Interviewer: How does an antibody grip a surface that mixes greasy helical side chains, acidic groups and exposed loop backbone? That is the problem at this site on a Brevundimonas PemK/MazF family toxin.

The target: MNRGDIITVAVSGDHGKPRPAVVVQADIVQTGTILVCLMTSDTEKTAPYRLLLQPTPSNGLRKPSLVQADKIYPIALARCGEVIGCLDQTERAMLDLHLLFVLGLGVE

The starting Fv: VH: EVQLLESGGGLVQPGGSLRLSCAASGFTFSSYYMAWVRQAPGKGLEWVSLLLGRVDKTYYADSVKGRFTISRDNSKNTLFLQMNRLRVEDTAVYFCVRVSRRELWLYDLWGRGTLVTVSS VL: DIQMTQSPSTLSASVGDRVTMTCRASQTVSKYLAWYQQKPGKAPKLLIYQASTLQSGIPSRFSGSGSGTEFTLTISSLQPDDVATYYCQQQVYFPTFGLGTKVEIK

Structure prediction before any mutation:
């Protein structure tokens, strides 16, 4: 799993349903967990720090989805499912902008 | 009180260069992302470039990538646009814009604009 | 990129009329849409963001609606001060704008 991959994860409290998530951890950082942003297909839950993605062959999404840059979680590798796709270059640039915005790293 | 004021526009030949400046006042300049948006005469609006507040991370429209450079001096509350290898299609009013702290692609403050004319 | 199409390109109406203009996106932008007003010889001014949220200081005669690919800006009672060109802008990816709707008084 590499940064920008879209994977399935098992998250407690979601009735055990697998959820898509974007890997946001740098590839060189190796721990027992992987940092992800959770995704939702409930596109009505917009916010300034959420990225709307369209389905593409490369990202593997079946419907429009929001990447929730405000919901960053460490997930145990054992709870990570298969890679369903990856972000393209433009989508990665957008995710980076949203992460910088939500984390306050882009301003003084 | 809160304003952006562009300068540095003018007439230039194709292949030439210009440097635009934008003076910011009335707000904490370093706390905001800044951008340039242009408008060709009698035409619509086109995003040109984005610059973050404290990280040297820049983004450009494909039409200007490699020719234009956005920069800022937070100590002088000034945004810049260096425009090289200018083309006739770069002729436009150039607006300095402030990105809202609410949303990444929302421009809540605009300057008056400065006209750049690229003509033989 | 996301293409934004506005209609009509020009709209003439009388003072007091209800004025409606539309903006279409080439793909869903959900509610991520802003509207700007640009008076002749002036810079654009933000009117509406997130499709329907009115910017502070904007008169309540302005309203926005829509989601997905179809959006509407409405002026409930046109005033002489509303003579301007109105632009929509998607807020999802690197910004793209519509070509504008020019509003004139008959």
């Amino acid at each position: 799993m590499n940064r920008g991959d879209i994977i399935t994860v098992a998250v407690s409290g979601d009735h055990g349903k697998p959820r898509p998530a974007v890997v946001v951890q740098a590839d060189i950082v190796q721990t027992g967990t992987i940092l992800v942003c959770l995704m939702t297909s409930d596109t009505e839950k917009t916010a300034p720090y959420r990225l709307l993605l369209q389905p593409t062959p490369s990202n593997g999404l079946r419907k429009p989805s929001l990447v929730q840059a405000d919901k960053i979680y460490p997930i145990a590798l054992a709870r990570c499912g298969e890679v369903i796709g990856c972000l393209d270059q433009t989508e990665r640039a957008m995710l980076d902008l949203h992460l910088l915005f939500v984390l306050g790293l882009g301003v003084e | 009180e809160v304003q952006l004021l562009e300068s540095g526009g003018g007439l230039v030949q194709p292949g030439g260069s210009l440097r635009l400046s934008c003076a910011a006042s009335g707000f904490t300049f370093s706390s905001y992302y800044m951008a340039w948006v242009r408008q060709a005469p009698g035409k619509g609006l086109e995003w040109v470039s984005l610059l973050l507040g404290r990280v040297d991370k820049t983004y450009y429209a494909d039409s200007v990538k490699g020719r234009f450079t956005i920069s800022r001096d937070n100590s002088k509350n000034t945004l810049f646009l260096q425009m090289n290898r200018l083309r006739v299609e770069d002729t436009a009013v150039y607006f300095c814009v402030r990105v809202s702290r609410r949303e990444l692609w929302l421009y809540d403050l605009w300057g008056r604009g400065t006209l750049v004319t690229v003509s033989s | 990129d996301i293409q934004m199409t506005q209609s009509p390109s020009t709209l003439s109406a009388s003072v007091g009329d209800r004025v409606t203009m539309t903006c279409r996106a080439s793909q869903t932008v959900s509610k991520y849409l802003a509207w700007y007003q640009q008076k002749p010889g002036k810079a654009p001014k933000l009117l509406i963001y997130q499709a329907s949220t009115l910017q502070s200081g904007i008169p309540s005669r302005f309203s926005g609606s829509g989601s997905g690919t179809e959006f509407t800006l409405t002026i409930s009672s046109l005033q002489p001060d509303d003579v301007a060109t109105y632009y929509c802008q998607q807020q999802v990816y690197f910004p793209t704008f519509g070509l504008g709707t020019k509003v004139e008084i008959k």

Designer: Every structure and effect here is computed by prediction, not measured. Numbering is sequential along each chain, and residues without a heavy-chain or light-chain label are the target's. Each step starts from the best design so far, the reference.

Interviewer: Does binding survive heavy-chain Leu52Asn/Arg102Met/Leu104Ala intact? In CDR-H2 and CDR-H3, the leucines touch Gly106 and Leu97 respectively, while the arginine grazes Pro48 and Phe101.

Designer: No, predicted binding weakens. Asparagine keeps Gly106, methionine makes no lasting contact, and alanine meets Phe101 instead of Leu97. Reduced hydrophobic bulk may be responsible.

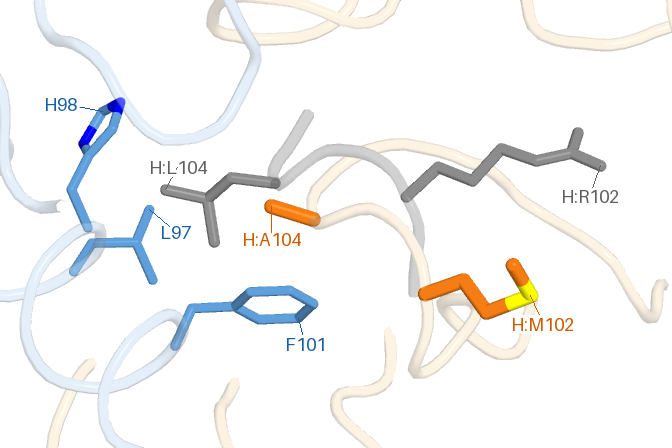
Heavy-chain Arg102Met/Leu104Ala near Leu97, His98 and Phe101, with old side chains gray, new ones orange and target residues blue. Throughout, dashed lines are the polar contacts of just the one model drawn; some don't hold up in repeat predictions, and the text doesn't count them.

Interviewer: Would heavy-chain Ser31Ala with light-chain Tyr32Asp/Tyr93Ser hold more firmly? The serine brushes Val107. The first tyrosine touches Thr46, Leu52 and Leu66 and hydrogen-bonds to the Ala47 and Arg50 backbone; the second touches Leu51 and Met94.

Designer: No, less firmly, by prediction. Alanine still brushes Val107 and the new serine keeps Met94, but aspartate disengages, plausibly too short to replace the CDR-L1 ring.

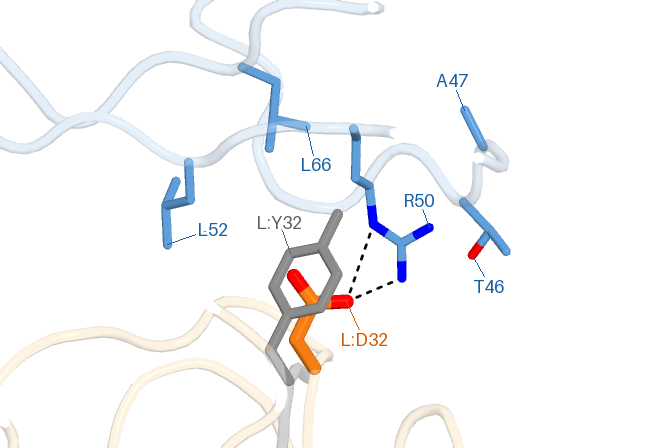
Light-chain Tyr32Asp near Thr46, Ala47 and Arg50.

Interviewer: Suppose the reference acquires heavy-chain Leu104Tyr and light-chain Thr28Asp/Tyr93Phe. The leucine contacts Leu97, the threonine Gln54 and Pro64, the tyrosine Leu51 and Met94. Where does binding go?

Designer: Sharply downward, most likely. The binder cannot be placed reliably, so contacts offer no explanation.

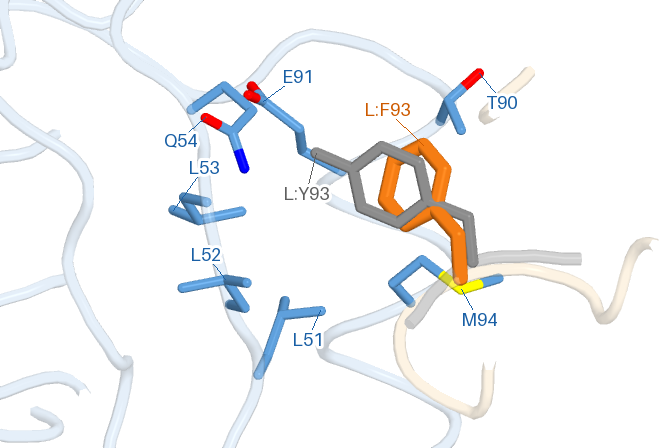
Light-chain Tyr93Phe, overlaid on the earlier pose, near Leu51 and Met94.

Interviewer: Which way does affinity move with heavy-chain Arg102Asn/Tyr107Phe and light-chain Phe94Pro, all in CDR3 loops? The arginine skims Pro48 and Phe101, the tyrosine lacks a target partner, and the phenylalanine rests on Met94.

Designer: Predicted affinity stays put, and the reference stands. Proline leaves Met94, but in a shifted pose heavy-chain Tyr33 gains Leu97 and a hydrogen bond to Leu105, perhaps compensating.

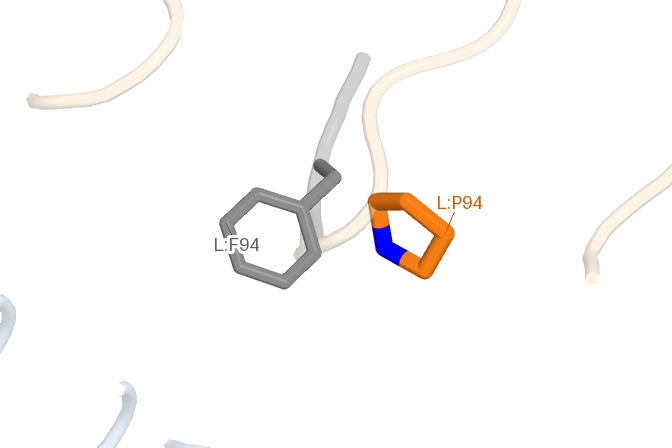
Light-chain Phe94Pro, with the old binder overlaid on the new pose.

Interviewer: Is heavy-chain Tyr33Ser/Glu103Phe with light-chain Gln27Phe/Val92Ile worse? The CDR-H1 tyrosine covers Phe101, Gly106 and Val107; the others touch Pro48, Gln54 and Leu52 respectively.

Designer: Yes, it is predicted worse. The pose shifts, with light-chain Phe27 reaching Thr43, Leu52 and Pro64, and isoleucine Thr46. Serine retains little of the tyrosine's packing, which may outweigh those gains.

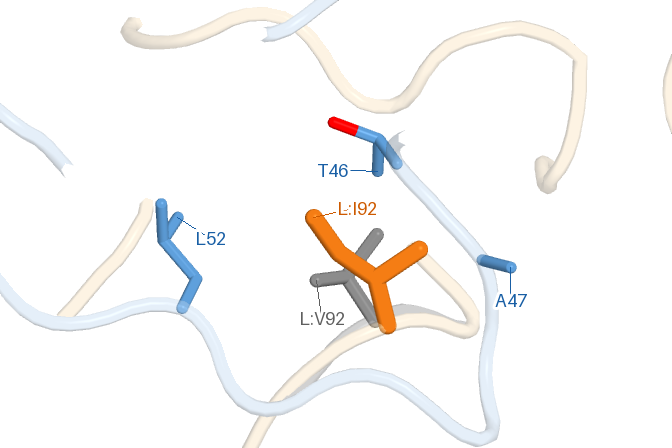
Light-chain Val92Ile near Thr46, Ala47 and Leu52, with the old binder overlaid on the new pose.

Interviewer: Does heavy-chain Tyr59Arg with light-chain Val29Phe/Phe94Tyr damage the interface? The originals, in order, rest on Leu97, graze Leu52 and touch Met94.

Designer: Yes, binding likely suffers badly. Those contacts persist, leaving the cause unclear, though a charge against greasy Leu97 may be costly.

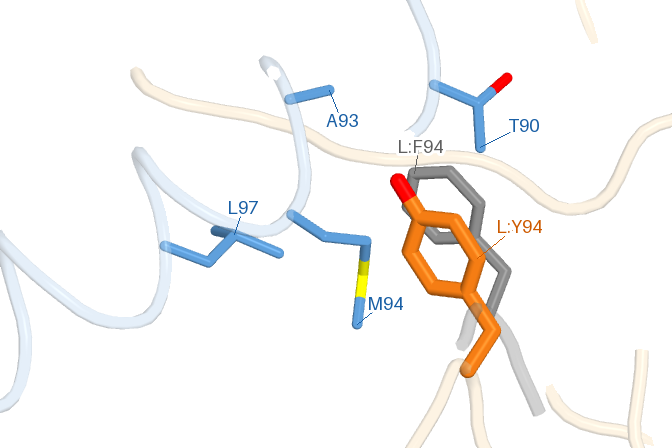
Light-chain Phe94Tyr near Ala93, Met94 and Leu97.

Interviewer: Does binding survive heavy-chain Ser30Arg with light-chain Gln27Trp/Ser30Asn? In order, these CDR1 residues bond to Glu108's backbone, touch Gln54 and bond to Thr43's backbone.

Designer: Yes, predicted binding improves, and this becomes the reference. Arginine forms a salt bridge with Glu108, tryptophan covers Thr43, Leu52 and Pro64, and asparagine hydrogen-bonds to the Glu44 and Thr46 backbone. Charge pairing, a broad ring and an amide could each contribute.

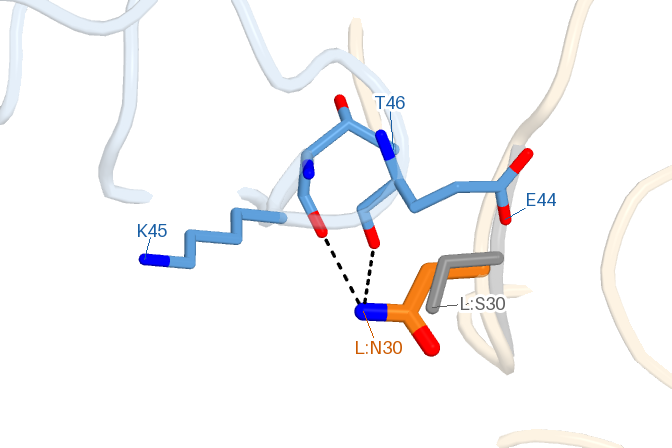
Light-chain Ser30Asn near Glu44 and Thr46, with the old binder overlaid on the new pose.

Interviewer: Would heavy-chain Lys57Phe/Ser100Asn/Arg102Asn grip more firmly? The CDR-H2 lysine pairs with Asp96; the other two skim Phe101.

Designer: No, the modelled grip is about the same, so the reference stays. Phenylalanine meets Leu100, but the Asp96 and Glu108 salt bridges disappear, possibly an even trade.

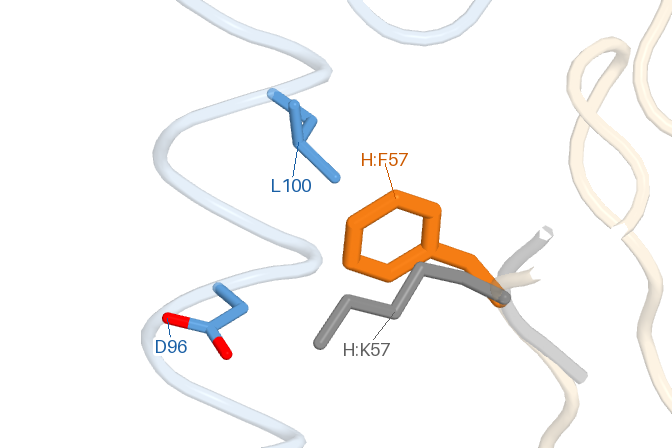
Heavy-chain Lys57Phe near Asp96 and Leu100.

Interviewer: If the reference takes heavy-chain Lys57Arg/Trp105Glu and light-chain Tyr32Trp, where does binding go? The lysine pairs with Asp96, the tryptophan touches Leu97, and the tyrosine spans Thr46 to Pro48.

Designer: Downward, most likely. Arginine keeps Asp96 and the new tryptophan spans Ala47 to Tyr49, but glutamate abandons Leu97, probably a poor partner for a charge.

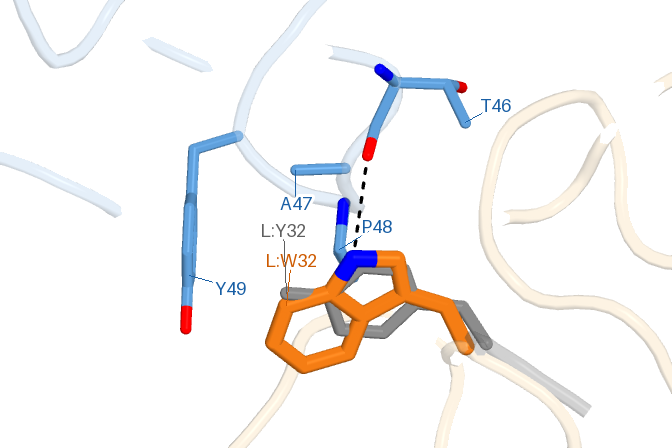
Light-chain Tyr32Trp beside Thr46 through Tyr49.

Interviewer: Which way does affinity move with heavy-chain Ser100Asn/Arg102Asn and light-chain Tyr93Ser/Phe94Pro? The first pair skims Phe101, the tyrosine grazes Leu51, Leu52 and Met94, and the phenylalanine rests on Met94.

Designer: Upward, by prediction, and all four changes carry forward. Proline keeps Met94, while the other three hardly engage. Heavy-chain Trp105 gains Pro48 and Met94, suggesting that the loops settle better.

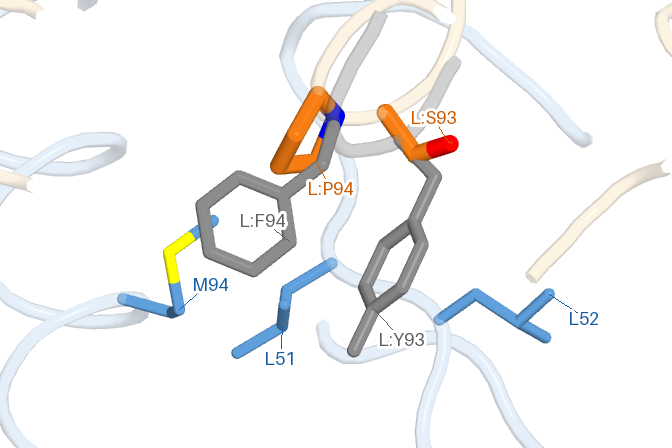
Light-chain Tyr93Ser/Phe94Pro near Leu51, Leu52 and Met94.

Interviewer: Is heavy-chain Asn100Ser with light-chain Trp27Gln/Ser93Phe worse? Only the tryptophan has steady contacts, with Thr43, Leu52 and Pro64.

Designer: Yes, computed binding is worse. Glutamine merely brushes Leu52, and the Glu108 salt bridge goes. Uncovering the tryptophan's patch probably contributes.

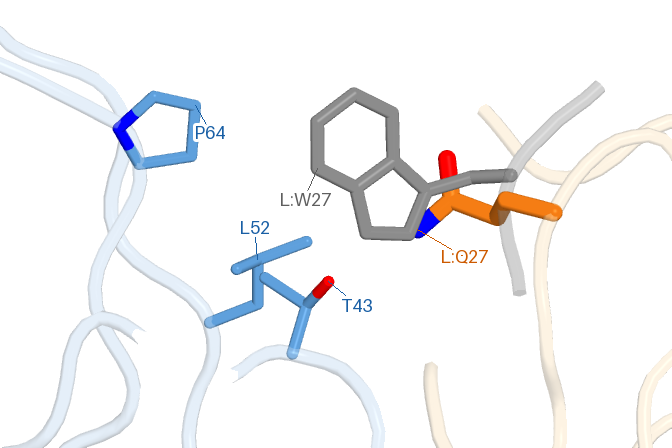
Light-chain Trp27Gln near Thr43, Leu52 and Pro64.

Interviewer: Can you tell whether heavy-chain Tyr32Trp/Leu104Phe with light-chain Thr28Leu harms the interface? The tyrosine grazes Val107, the leucine touches Leu97 and Phe101, and the threonine Thr43.

Designer: Binding likely suffers greatly. Phenylalanine adds Pro48 and His98, and the new leucine Glu44, but heavy-chain Tyr33 loses Phe101. The added bulk may displace a useful neighbour.

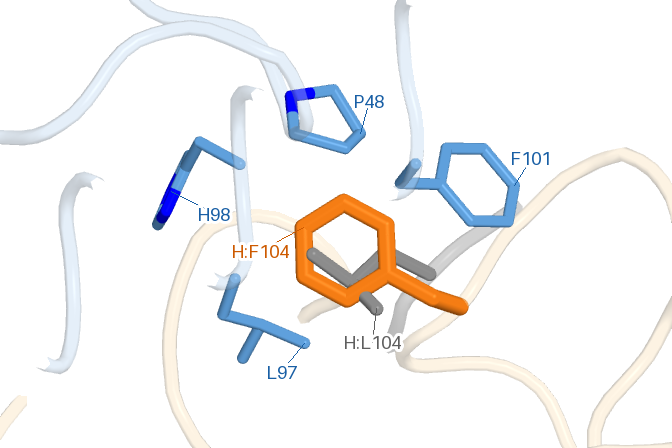
Heavy-chain Leu104Phe near Pro48, Leu97, His98 and Phe101.

Interviewer: Does binding withstand heavy-chain Leu52Phe with light-chain Trp27Gln/Val92Asp? The leucine touches Leu97 and Leu100, the tryptophan its Pro64 patch, and the CDR-L3 valine Thr46 and Ala47.

Designer: No, predicted binding weakens sharply. Phenylalanine adds Gly106 and aspartate hydrogen-bonds to Thr46, but glutamine nearly vacates the patch. Lost packing and a partly buried charge are plausible costs.

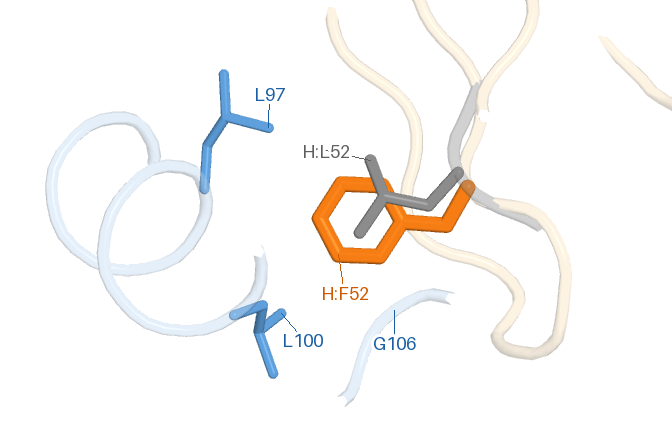
Heavy-chain Leu52Phe near Leu97, Leu100 and Gly106.

Interviewer: Would heavy-chain Leu52Met/Val55Ile with light-chain Val92Phe hold tighter? The leucine covers Leu97 and Leu100, the first valine Leu100, the second Thr46 and Ala47.

Designer: No, the expected hold is far weaker. Methionine adds Gly106 and phenylalanine Pro48, while isoleucine makes only glancing contact. Heavy-chain Trp105 loses Pro48 and Met94, suggesting crowding.

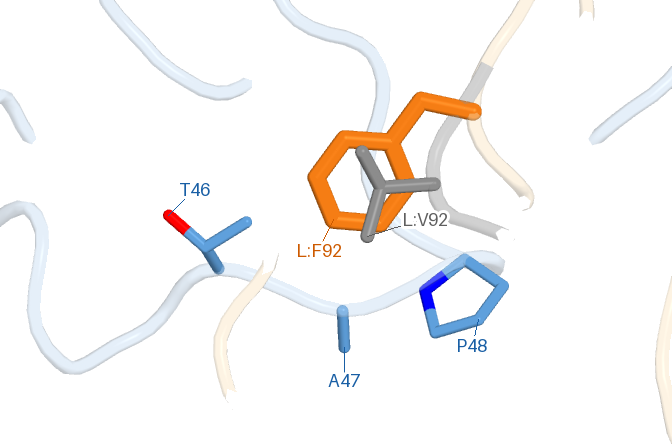
Light-chain Val92Phe near Thr46, Ala47 and Pro48.

Interviewer: Imagine adding heavy-chain Phe29Val/Lys57Phe/Val99Ala. Only the lysine engages the target, at Asp96 and Leu100. Where does binding move?

Designer: Upward, most likely, giving a new reference. Phenylalanine lies across Ala93, Leu97 and Leu100, and heavy-chain Arg30 and Arg101 gain bonds to Glu108's backbone. The ring plausibly suits this helix, but it also features in an earlier neutral step, so the two noncontacting changes or the altered background may matter.

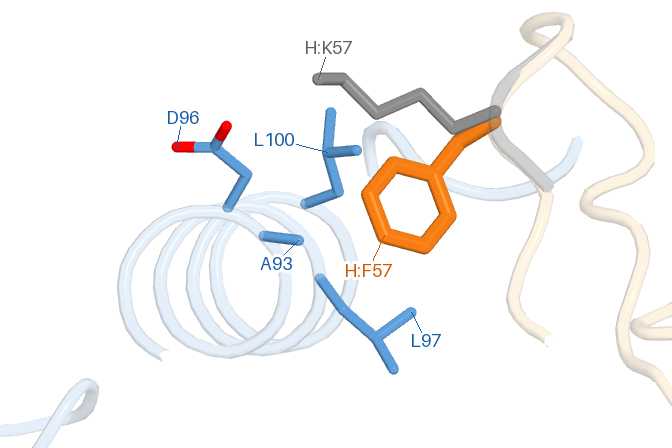
Heavy-chain Lys57Phe near Ala93, Asp96, Leu97 and Leu100.

Interviewer: Where does affinity go with heavy-chain Leu50Ile/Arg54Val/Val55Trp/Arg101Tyr? In order, the originals touch Leu97, line Leu105 through Glu108, skim the Leu100 region and bond to Glu108's backbone.

Designer: Steeply downward, by prediction. Valine keeps only Gly106, tyrosine just brushes Phe101, and the others disengage. Losing both long arginines probably loosens the target's tail.

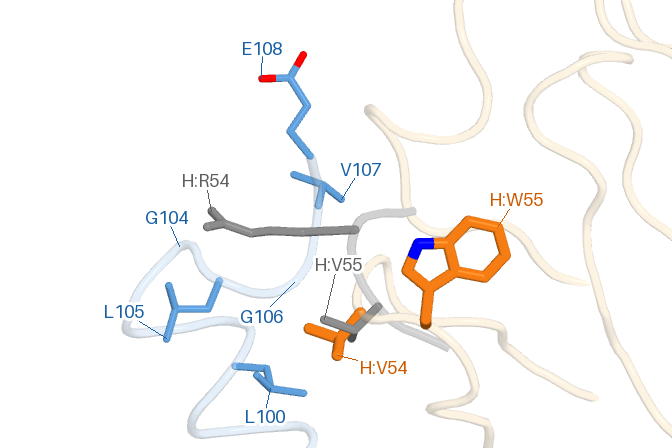
Heavy-chain Arg54Val/Val55Trp near Leu100 and Gly104 through Glu108.

Interviewer: Is heavy-chain Phe57Leu/Asn100Ser with light-chain Tyr32Gln worse? The phenylalanine covers Ala93, Leu97 and Leu100, the asparagine has no target partner, and the tyrosine touches Ala47 and Pro48.

Designer: Yes, modelled binding is worse. Leucine only grazes Leu100 and glutamine keeps just Pro48, suggesting that neither matches a ring's coverage.

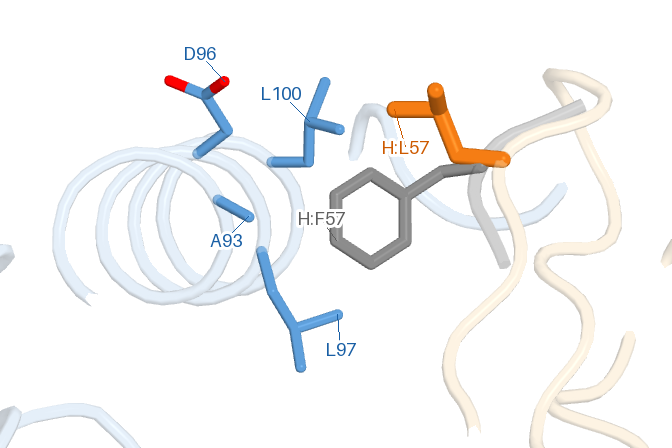
Heavy-chain Phe57Leu near Ala93, Leu97 and Leu100.

Interviewer: Which design comes out best?

Designer: The one carrying heavy-chain Phe29Val/Ser30Arg/Lys57Phe/Val99Ala/Ser100Asn/Arg102Asn and light-chain Gln27Trp/Ser30Asn/Tyr93Ser/Phe94Pro. It is predicted to bind far better than the start, with a confidently modelled interface.

Its sequence: VH: EVQLLESGGGLVQPGGSLRLSCAASGFTVRSYYMAWVRQAPGKGLEWVSLLLGRVDFTYYADSVKGRFTISRDNSKNTLFLQMNRLRVEDTAVYFCVRANRNELWLYDLWGRGTLVTVSS VL: DIQMTQSPSTLSASVGDRVTMTCRASWTVNKYLAWYQQKPGKAPKLLIYQASTLQSGIPSRFSGSGSGTEFTLTISSLQPDDVATYYCQQQVSPPTFGLGTKVEIK

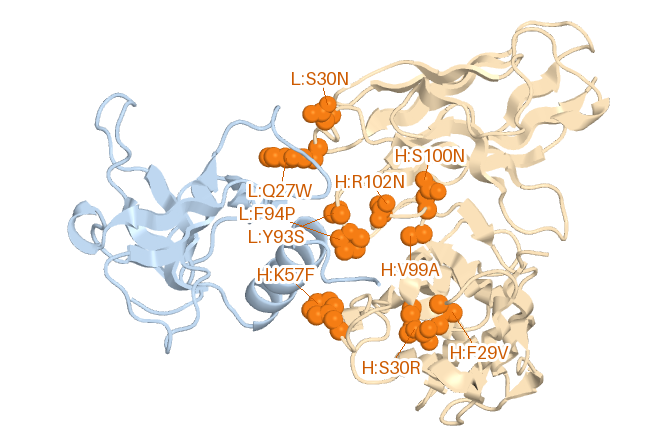
The whole final complex, target pale blue and binder pale orange, with changed side chains as orange spheres.

Interviewer: What does this target want from a binder?

Designer: The changes come in groups, so individual preferences are inferences. On the helix, the predictions favor nonpolar cover from heavy-chain Leu50, Leu52 and Leu104, with rings at heavy-chain Tyr33, Phe57, Tyr59 and Trp105. Along the tail ending at Glu108, they favor long, positive heavy-chain Arg30, Arg54 and Arg101, plus backbone hydrogen bonds to Gly106. Around Thr43 to Pro48 and Pro64, they favor aromatic light-chain Trp27 and Tyr32, hydrogen-bonding light-chain Asn30 and compact light-chain Val92.

They disfavor combinations that strip those rings, put charges against Leu97, replace heavy-chain Leu52 or Leu104, or enlarge light-chain Val92, even when the new side chain touches more of the target.